# A nanobody on the helices and loops of a sulfhydryl oxidase

The surface covered by this nanobody lies on a sulfhydryl oxidase from a protostome animal. It combines exposed helical faces with neighbouring loops, and it mixes acidic, polar and hydrophobic side chains.

Target sequence: MFVGTIGITGCPLDKLSLGRATWSLLHTMAAYYPEKPTAQQQKEMAGFIKGLSTFYPCLPCAIDFRKNLVLNPPELGSRHELSGWLCLQHNLVNKKCHKPLFDCSRVLERWRYGWADGSCDLPGMD

Starting nanobody: DVQLQASGGGSVQAGGSLRLSCVASQNPFSFYLMGWYRQVPGSQRERVALIFRDKIEYAGSVEGRFTISRDNAKNSIYLQMNNLKPEDSAVYYCRAIRYYDYWGQGTQVTVSS

Folding the sequences together gives this model.
């Protein structure tokens, strides 16, 4: 069961908020993807990504994502491959939107392990 | 922009060994996630080995036979390929990843029975 709280006074997400939520989910799923995925797990992840590209409710975004999937097929062979691949796709969008690029060699620090300097640690860290 | 030059390919008989080298133009080289990939005609490139900081990852089909290493002073990564099999025949590419990815030109490895 999902544990997030939805505010009762909230409104439909705008394009920016939906995009941010969607990228956060995708990066987190990639960061917890198996290190040695089975063939079935790879097939299921491919189907999930394809489904997202079909049903994402921003039509220009979905069309662009489908084009990128053809040009850059998902790398489903390991956690690092999928996480890196997703980060590279995110940077294609960041470039088009004139946003700062993310260092994809650090994607697992950002989405799973926290930064090496401990700045993401719970209370009690130095 | 990173330029990568892969070398060391060639022909060997099954059971033989080869060592691939990839030199990068950019410094500092240590900030890049580096790897070796291979491709047979008509197929997508597949991961062979990745190296990032002190972590190394191999495709299951090469684990125990191939060893990736990095020499940051020479801006280079290497792939030591031992006990080669005919199914290892492919064009091998090196790749560098940070904000974008960059690919080297391939080097052909051919393993005969």
């Amino acid at each position: 069961m999902f544990v997030g709280t939805i505010g009762i006074t909230g409104c439909p997400l705008d394009k920016l908020s939906l995009g941010r939520a969607t990228w956060s989910l995708l990066h987190t799923m990639a960061a917890y993807y198996p290190e040695k995925p089975t063939a079935q797990q790879q097939k299921e992840m491919a189907g999930f990504i394809k489904g997202l590209s079909t049903f994402y409710p921003c039509l220009p975004c979905a069309i662009d994502f489908r084009k990128n999937l053809v040009l850059n097929p998902p790398e489903l062979g390991s956690r690092h491959e999928l996480s890196g691949w997703l980060c590279l796709q995110h940077n294609l969008v960041n470039k088009k939107c004139h946003k700062p690029l993310f260092d994809c060699s650090r994607v697992l620090e950002r989405w799973r392990y926290g930064w090496a300097d401990g700045s993401c640690d719970l209370p009690g860290m130095d | 922009d990173v330029q990568l030059q892969a070398s060391g390919g060639g022909s060997v008989q099954a059971g033989g060994s080869l060592r691939l080298s990839c030199v990068a133009s950019q410094n500092p080289f240590s900030f890049y996630l580096m790897g070796w990939y291979r491709q047979v005609p008509g197929s997508q490139r597949e991961r062979v080995a990745l190296i990032f900081r002190d972590k190394i990852e191999y495709a299951g089909s090469v684990e125990g036979r191939f060893t990736i290493s990095r020499d940051n002073a020479k801006n280079s990564i290497y792939l030591q390929m031992n006990n080669l099999k005919p199914e290892d025949s492919a064009v091998y590419y090196c790749r560098a990843i940070r904000y974008y990815d960059y690919w080297g030109q391939g080097t052909q490895v051919t393993v005969s029975s």

Residues are numbered sequentially along each chain, without an antibody numbering scheme. Every effect comes from comparing modelled complexes, so structures and outcomes alike are computed rather than measured.

At the outset, the nanobody's CDR3 lies along target residues L101 to C104 and reaches E75, L88 and N91. CDR1 meets target S105, CDR2 meets target S78 and H80, and framework R47 forms a salt bridge with target E81. All mutations are in the nanobody and are made on the current lead, initially the starting sequence.

## Design 1: L33Y/Y100L

L33Y/Y100L ranks far worse than the current lead. In the lead, L33 of CDR1 rests against target S105, and Y100 of CDR3 against target L101. The variant has no reliable docked position, so its contacts are unknown. Either crowding at 33 or loss of the ring at 100 could be responsible.

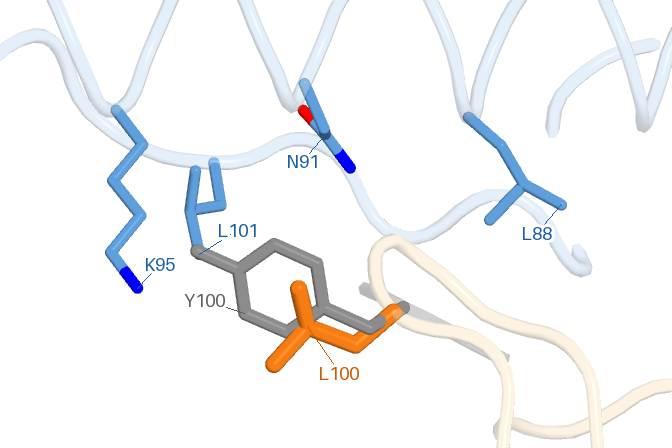
Y100L is laid onto the lead's pose near target L88, N91, K95 and L101, with the old side chain gray, the new one orange and target residues blue. In every panel, a dashed line is a polar contact in that particular model; the description keeps to bonds found in a majority of the models.

## Design 2: K55N

With K55N, computed binding is essentially unchanged. Neither lysine nor asparagine at this CDR2 position holds a consistent contact with the target, which may explain the indifference. The lead keeps K55.

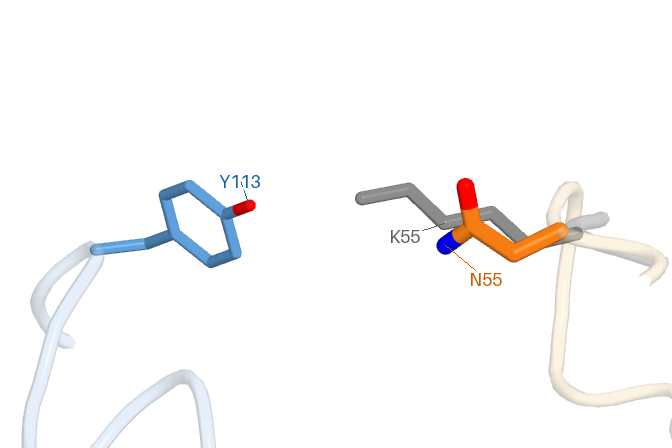
K55N is shown with target Y113.

## Design 3: R95L/Y99I

R95L/Y99I is expected to hurt badly. Within CDR3, R95 forms a salt bridge with target E75, while Y99 lies against target L101, F102 and D103 and hydrogen-bonds to N91 through a backbone contact. Leucine cannot pair with an acid, and isoleucine lacks the broad ring. No convincing complex emerges, and the two losses cannot be separated.

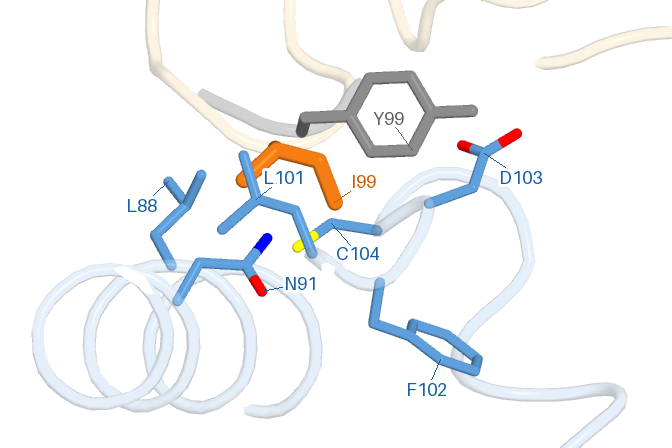
Y99I is overlaid on the lead's pose beside target N91, L101, F102 and D103.

## Design 4: I97V/Y99S

Computed binding falls sharply with I97V/Y99S. I97 in CDR3 only grazes target L88, C104 and S105, whereas Y99 packs broadly. Shrinking the tyrosine to serine is the more obvious suspect, but the variant's placement is uncertain and valine may contribute.

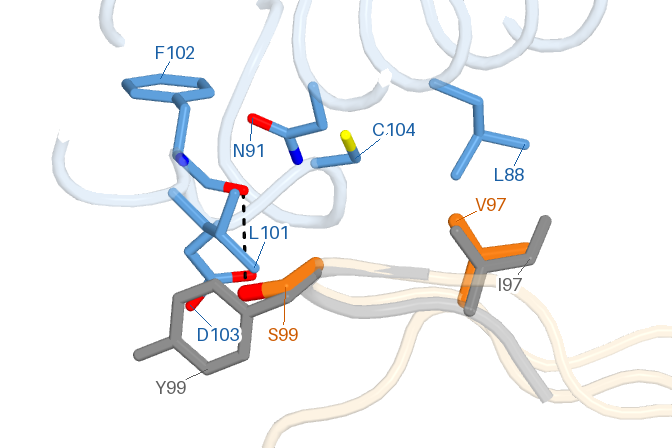
I97V and Y99S appear with target L88, N91 and L101 to C104.

## Design 5: R98W/D101F

R98W/D101F ranks well below the lead. R98 in CDR3 packs against target D103, pairs with its charge, and makes a main-chain hydrogen bond with target C104. Nanobody D101 sits against target L88. Two large rings remove both charges and may crowd the loop, although the model offers no dependable arrangement to inspect.

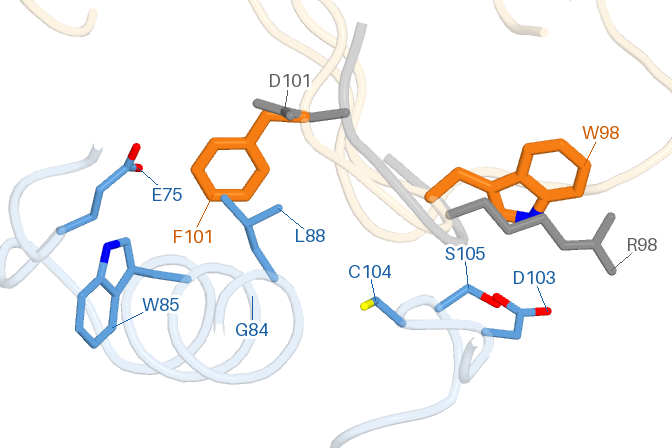
R98W and D101F are drawn with target E75, W85, L88, D103 and C104.

## Design 6: F52Y/I97V

For F52Y/I97V, computed binding drops steeply. F52 in CDR2 lies against target H80, and I97 is at the margin of contact. Adding a hydroxyl and removing a methyl group look conservative, yet the variant no longer docks convincingly. The lead's contacts do not reveal which matters.

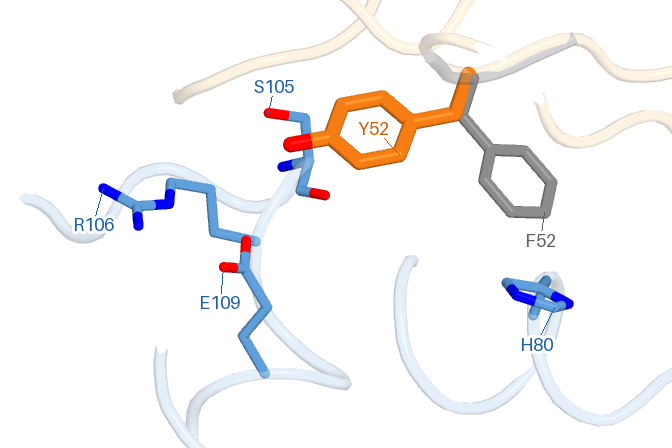
F52Y is placed on the lead's pose near target H80, S105, R106 and E109.

## Design 7: E57L/R98W

E57L/R98W is expected to do substantial harm. E57 in CDR2 hydrogen-bonds to target S78 and H80, which a leucine side chain cannot do, and tryptophan cannot replace the salt bridge from R98 to target D103. With two polar anchors removed together, the binding mode is unresolved.

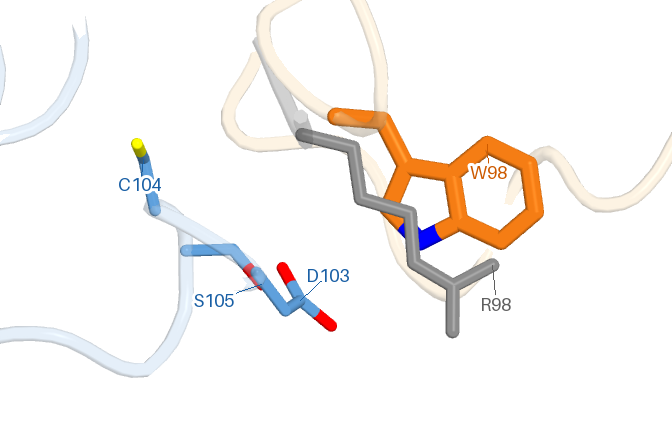
R98W is superimposed on the lead's pose beside target D103, C104 and S105.

## Design 8: L33Q

L33Q ranks much worse. This single mutation replaces the leucine against target S105 with a flexible polar side chain, and the predicted docking becomes unreliable. Together with design 1, it suggests that a compact hydrophobic residue suits this position, perhaps partly by supporting the nanobody's own loops.

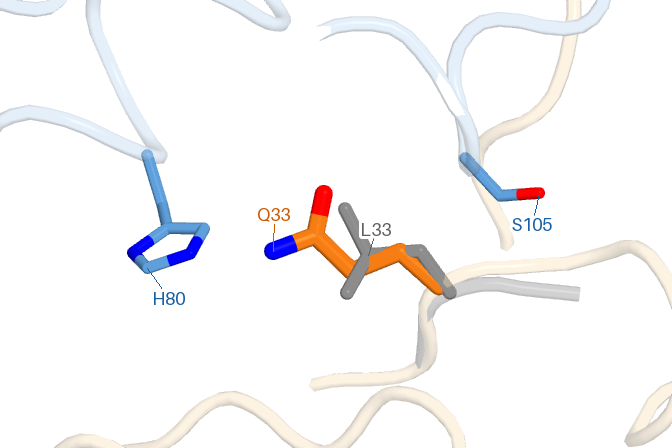
L33Q is laid onto the lead's pose with target H80 and S105.

## Design 9: F31L/Y99R

Computed binding goes down with F31L/Y99R. F31 in CDR1 has a backbone hydrogen bond with target S105, which need not depend on its ring. Arginine at 99 puts a charge where tyrosine meets hydrophobic target L101 and F102. That mismatch is a plausible cause, but the new contacts cannot be established.

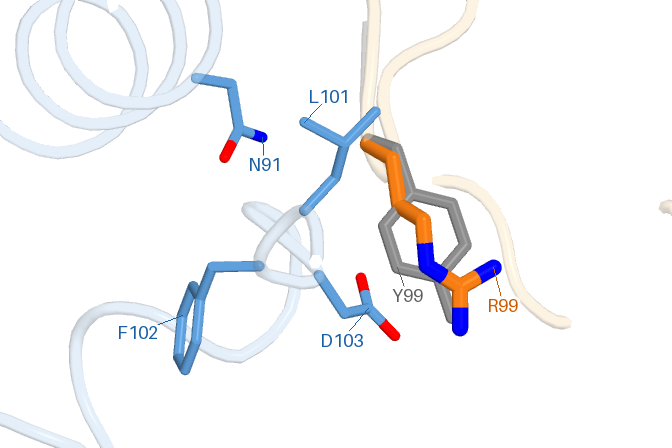
Y99R is shown among target N91, L101, F102 and D103.

## Design 10: R53A/R98N

R53A/R98N is expected to hurt severely. Alanine removes a CDR2 charge that sits close to the like charge of target R106, but asparagine gives up the salt bridge to target D103. Any relief at 53 may be outweighed at 98, though no trustworthy complex is available to confirm this. The starting sequence remains the lead.

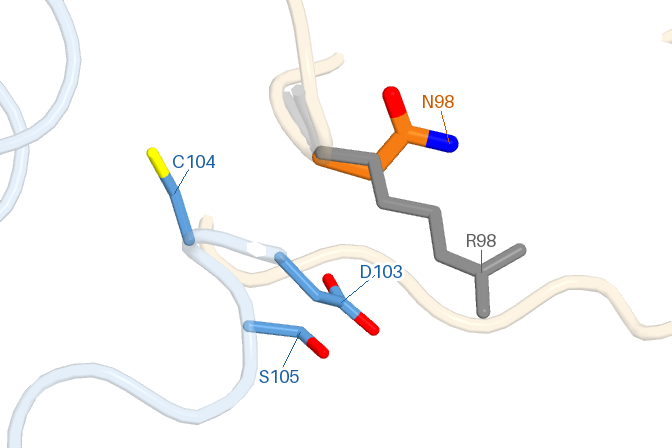
R98N appears beside target D103, C104 and S105.

## Design 11: F31S

F31S ranks better and becomes the current lead. The backbone hydrogen bond with target S105 persists, so the ring is not needed for it. No new contact accounts for the gain.

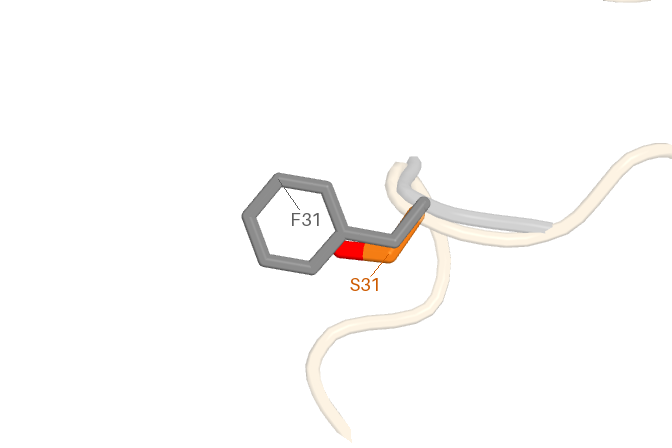
F31S is shown with no target residue close enough to draw.

## Design 12: S30R

With S30R, computed binding declines. Neither side chain at this CDR1 position steadily contacts the target. Elsewhere, I97 gains packing against target L88, so the contacts leave the decline unexplained. S30 stays.

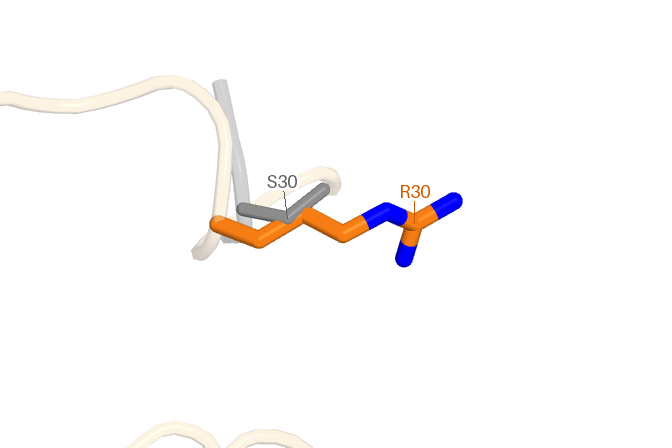
S30R is drawn without target residues, as none lies near enough.

## Design 13: S30R/K55A

S30R/K55A ranks far below the lead. S30 makes no steady contact, and K55 now just brushes target H80 and Y113, yet the variant cannot be placed with confidence. Since S30R already hurts alone, the result does not show that K55A is harmful in itself.

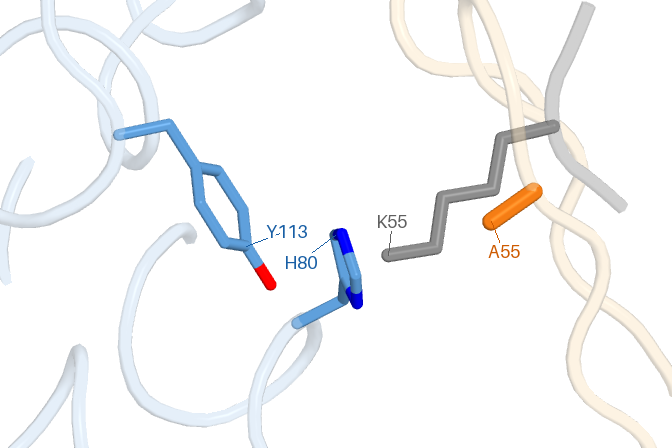
K55A is shown near target H80 and Y113.

## Design 14: R53P/K55A

R53P/K55A raises computed binding greatly, and the pair is carried forward. In the preceding lead, R53 forms a salt bridge with target E109 but also lies near positive target R106. Proline gives up both interactions and only skims target S105, while A55 keeps a faint contact with target H80.

The notable change is in CDR1, where Y32 now packs against target H80 and G84 and hydrogen-bonds to the H80 backbone. A less positive, possibly stiffer CDR2 may let this tyrosine settle against the helix. Neither mutation can be credited alone.

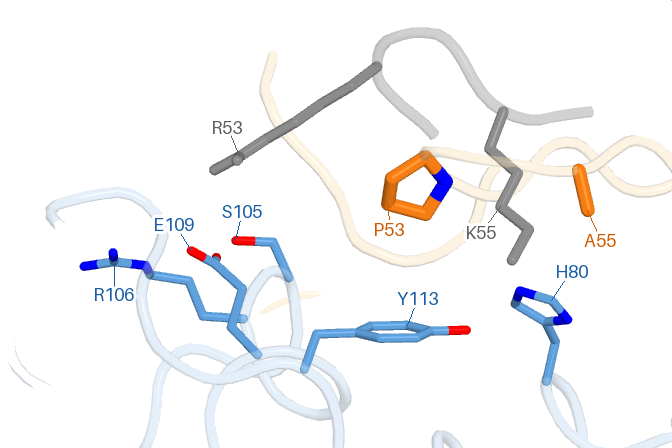
R53P and K55A are drawn with target H80, S105, R106, E109 and Y113.

## Design 15: F52H

F52H is expected to hurt considerably. Histidine still packs against target H80 and adds a hydrogen bond to the target S105 backbone. Nanobody R47, E57 and E63 also gain contacts, with target G77, H80 and K36 respectively.

However, Y32 loses its hold on target H80 and G84, which the additions apparently cannot repay. As in design 6, a more polar ring at 52 accompanies a poorer result. F52 is retained.

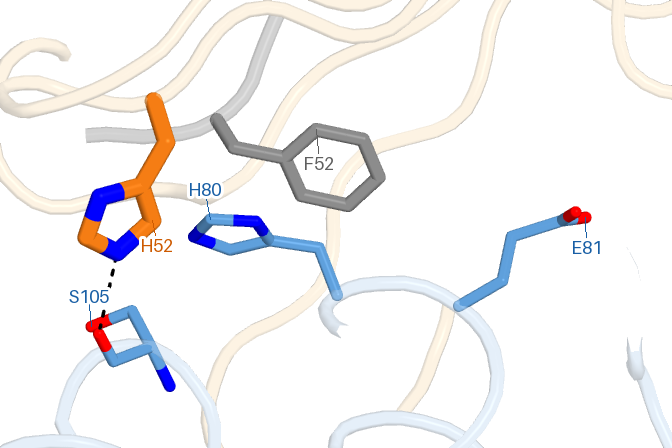
F52H appears with target H80, E81 and S105.

## Design 16: D101W

Computed binding goes down heavily with D101W. The nanobody's aspartate lies against target L88, which might seem to invite a hydrophobic replacement, but the tryptophan variant finds no well-defined position. With design 5, this suggests either too little room for a ring or a role for aspartate in shaping CDR3.

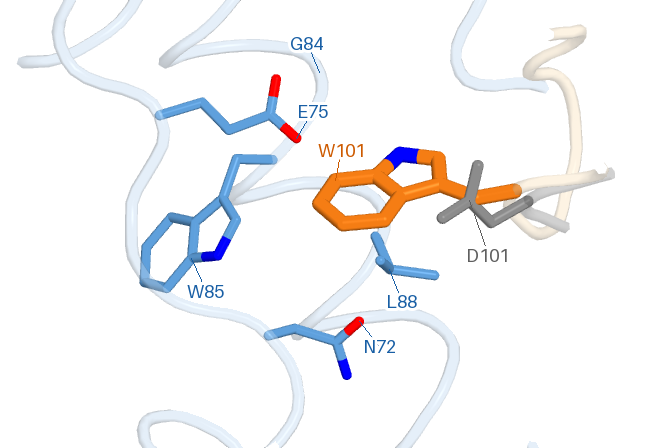
D101W is shown near target E75, G84, W85 and L88.

## Design 17: Y32Q

Y32Q ranks far worse. The tyrosine lies against target H80, G84, C104, S105 and V107 and hydrogen-bonds to the H80 backbone, whereas glutamine merely grazes S105. Nanobody Y37 gains a hydrogen bond to target E81, and E57 no longer sits near that like charge, but the lost packing probably matters more. Y32 stays.

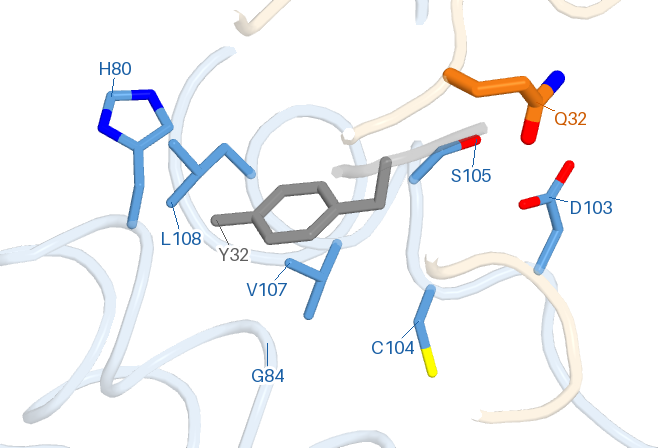
Y32Q is drawn among target H80, G84, C104, S105 and V107.

## Design 18: F29S/S31F

F29S/S31F is expected to help, and it becomes the current lead. Position 29 has no steady target contact before or after, and position 31 only brushes target S105 with either side chain. Nanobody Y100 loses its packing against target K95, so the contacts do not explain the gain. The return of F31 after design 11 suggests that the preference here depends on the surrounding sequence.

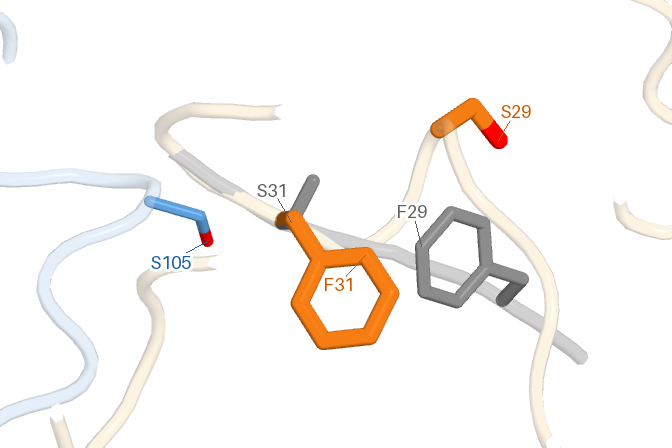
F29S and S31F are shown with target S105.

## What the target wants from a binder

Design 18 is the best overall. It differs from the start by F29S/R53P/K55A, ranks far better, and has a confidently predicted interface.

Final nanobody: DVQLQASGGGSVQAGGSLRLSCVASQNPSSFYLMGWYRQVPGSQRERVALIFPDAIEYAGSVEGRFTISRDNAKNSIYLQMNNLKPEDSAVYYCRAIRYYDYWGQGTQVTVSS

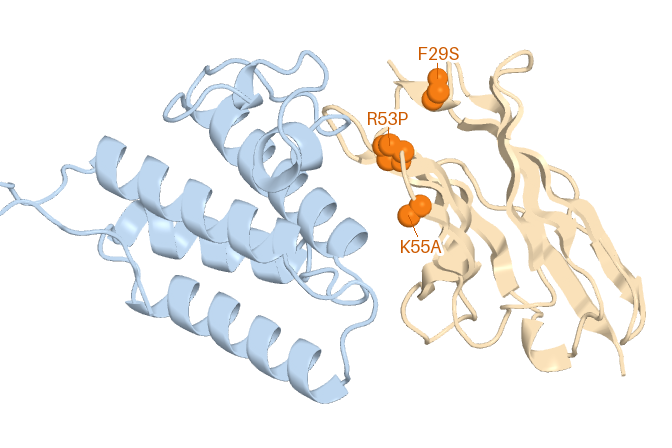
The final complex shows the target in pale blue and the nanobody in pale orange, with side chains that differ from the start as orange spheres.

The predictions favor aromatic packing around target H80. Nanobody Y32 bridges the helix at H80 and G84 to the segment from C104 to V107, and F52 also lies against H80. Glutamine at 32, histidine at 52 and glutamine at the neighbouring L33 are each expected to hurt badly. Around this centre, nanobody D54 and E57 hydrogen-bond to target H80, E57 also reaches target S78, and L50 packs against target E81.

The modelled interface answers the target's acids with arginines: R47 for E81, R95 for E75 and R98 for D103. Nanobody Y99 and Y100 cover the loop around target L101, while I97 and D101 meet target L88. Keeping these residues is the cautious choice, although R47 is never mutated and, of the others, only D101 is tested alone.

The predictions disfavor a bulky ring at nanobody position 101, arginine at 30, and polar contacts gained at the expense of Y32. They favor proline at 53 together with alanine at 55, a pairing that removes positive charge from CDR2 near target R106.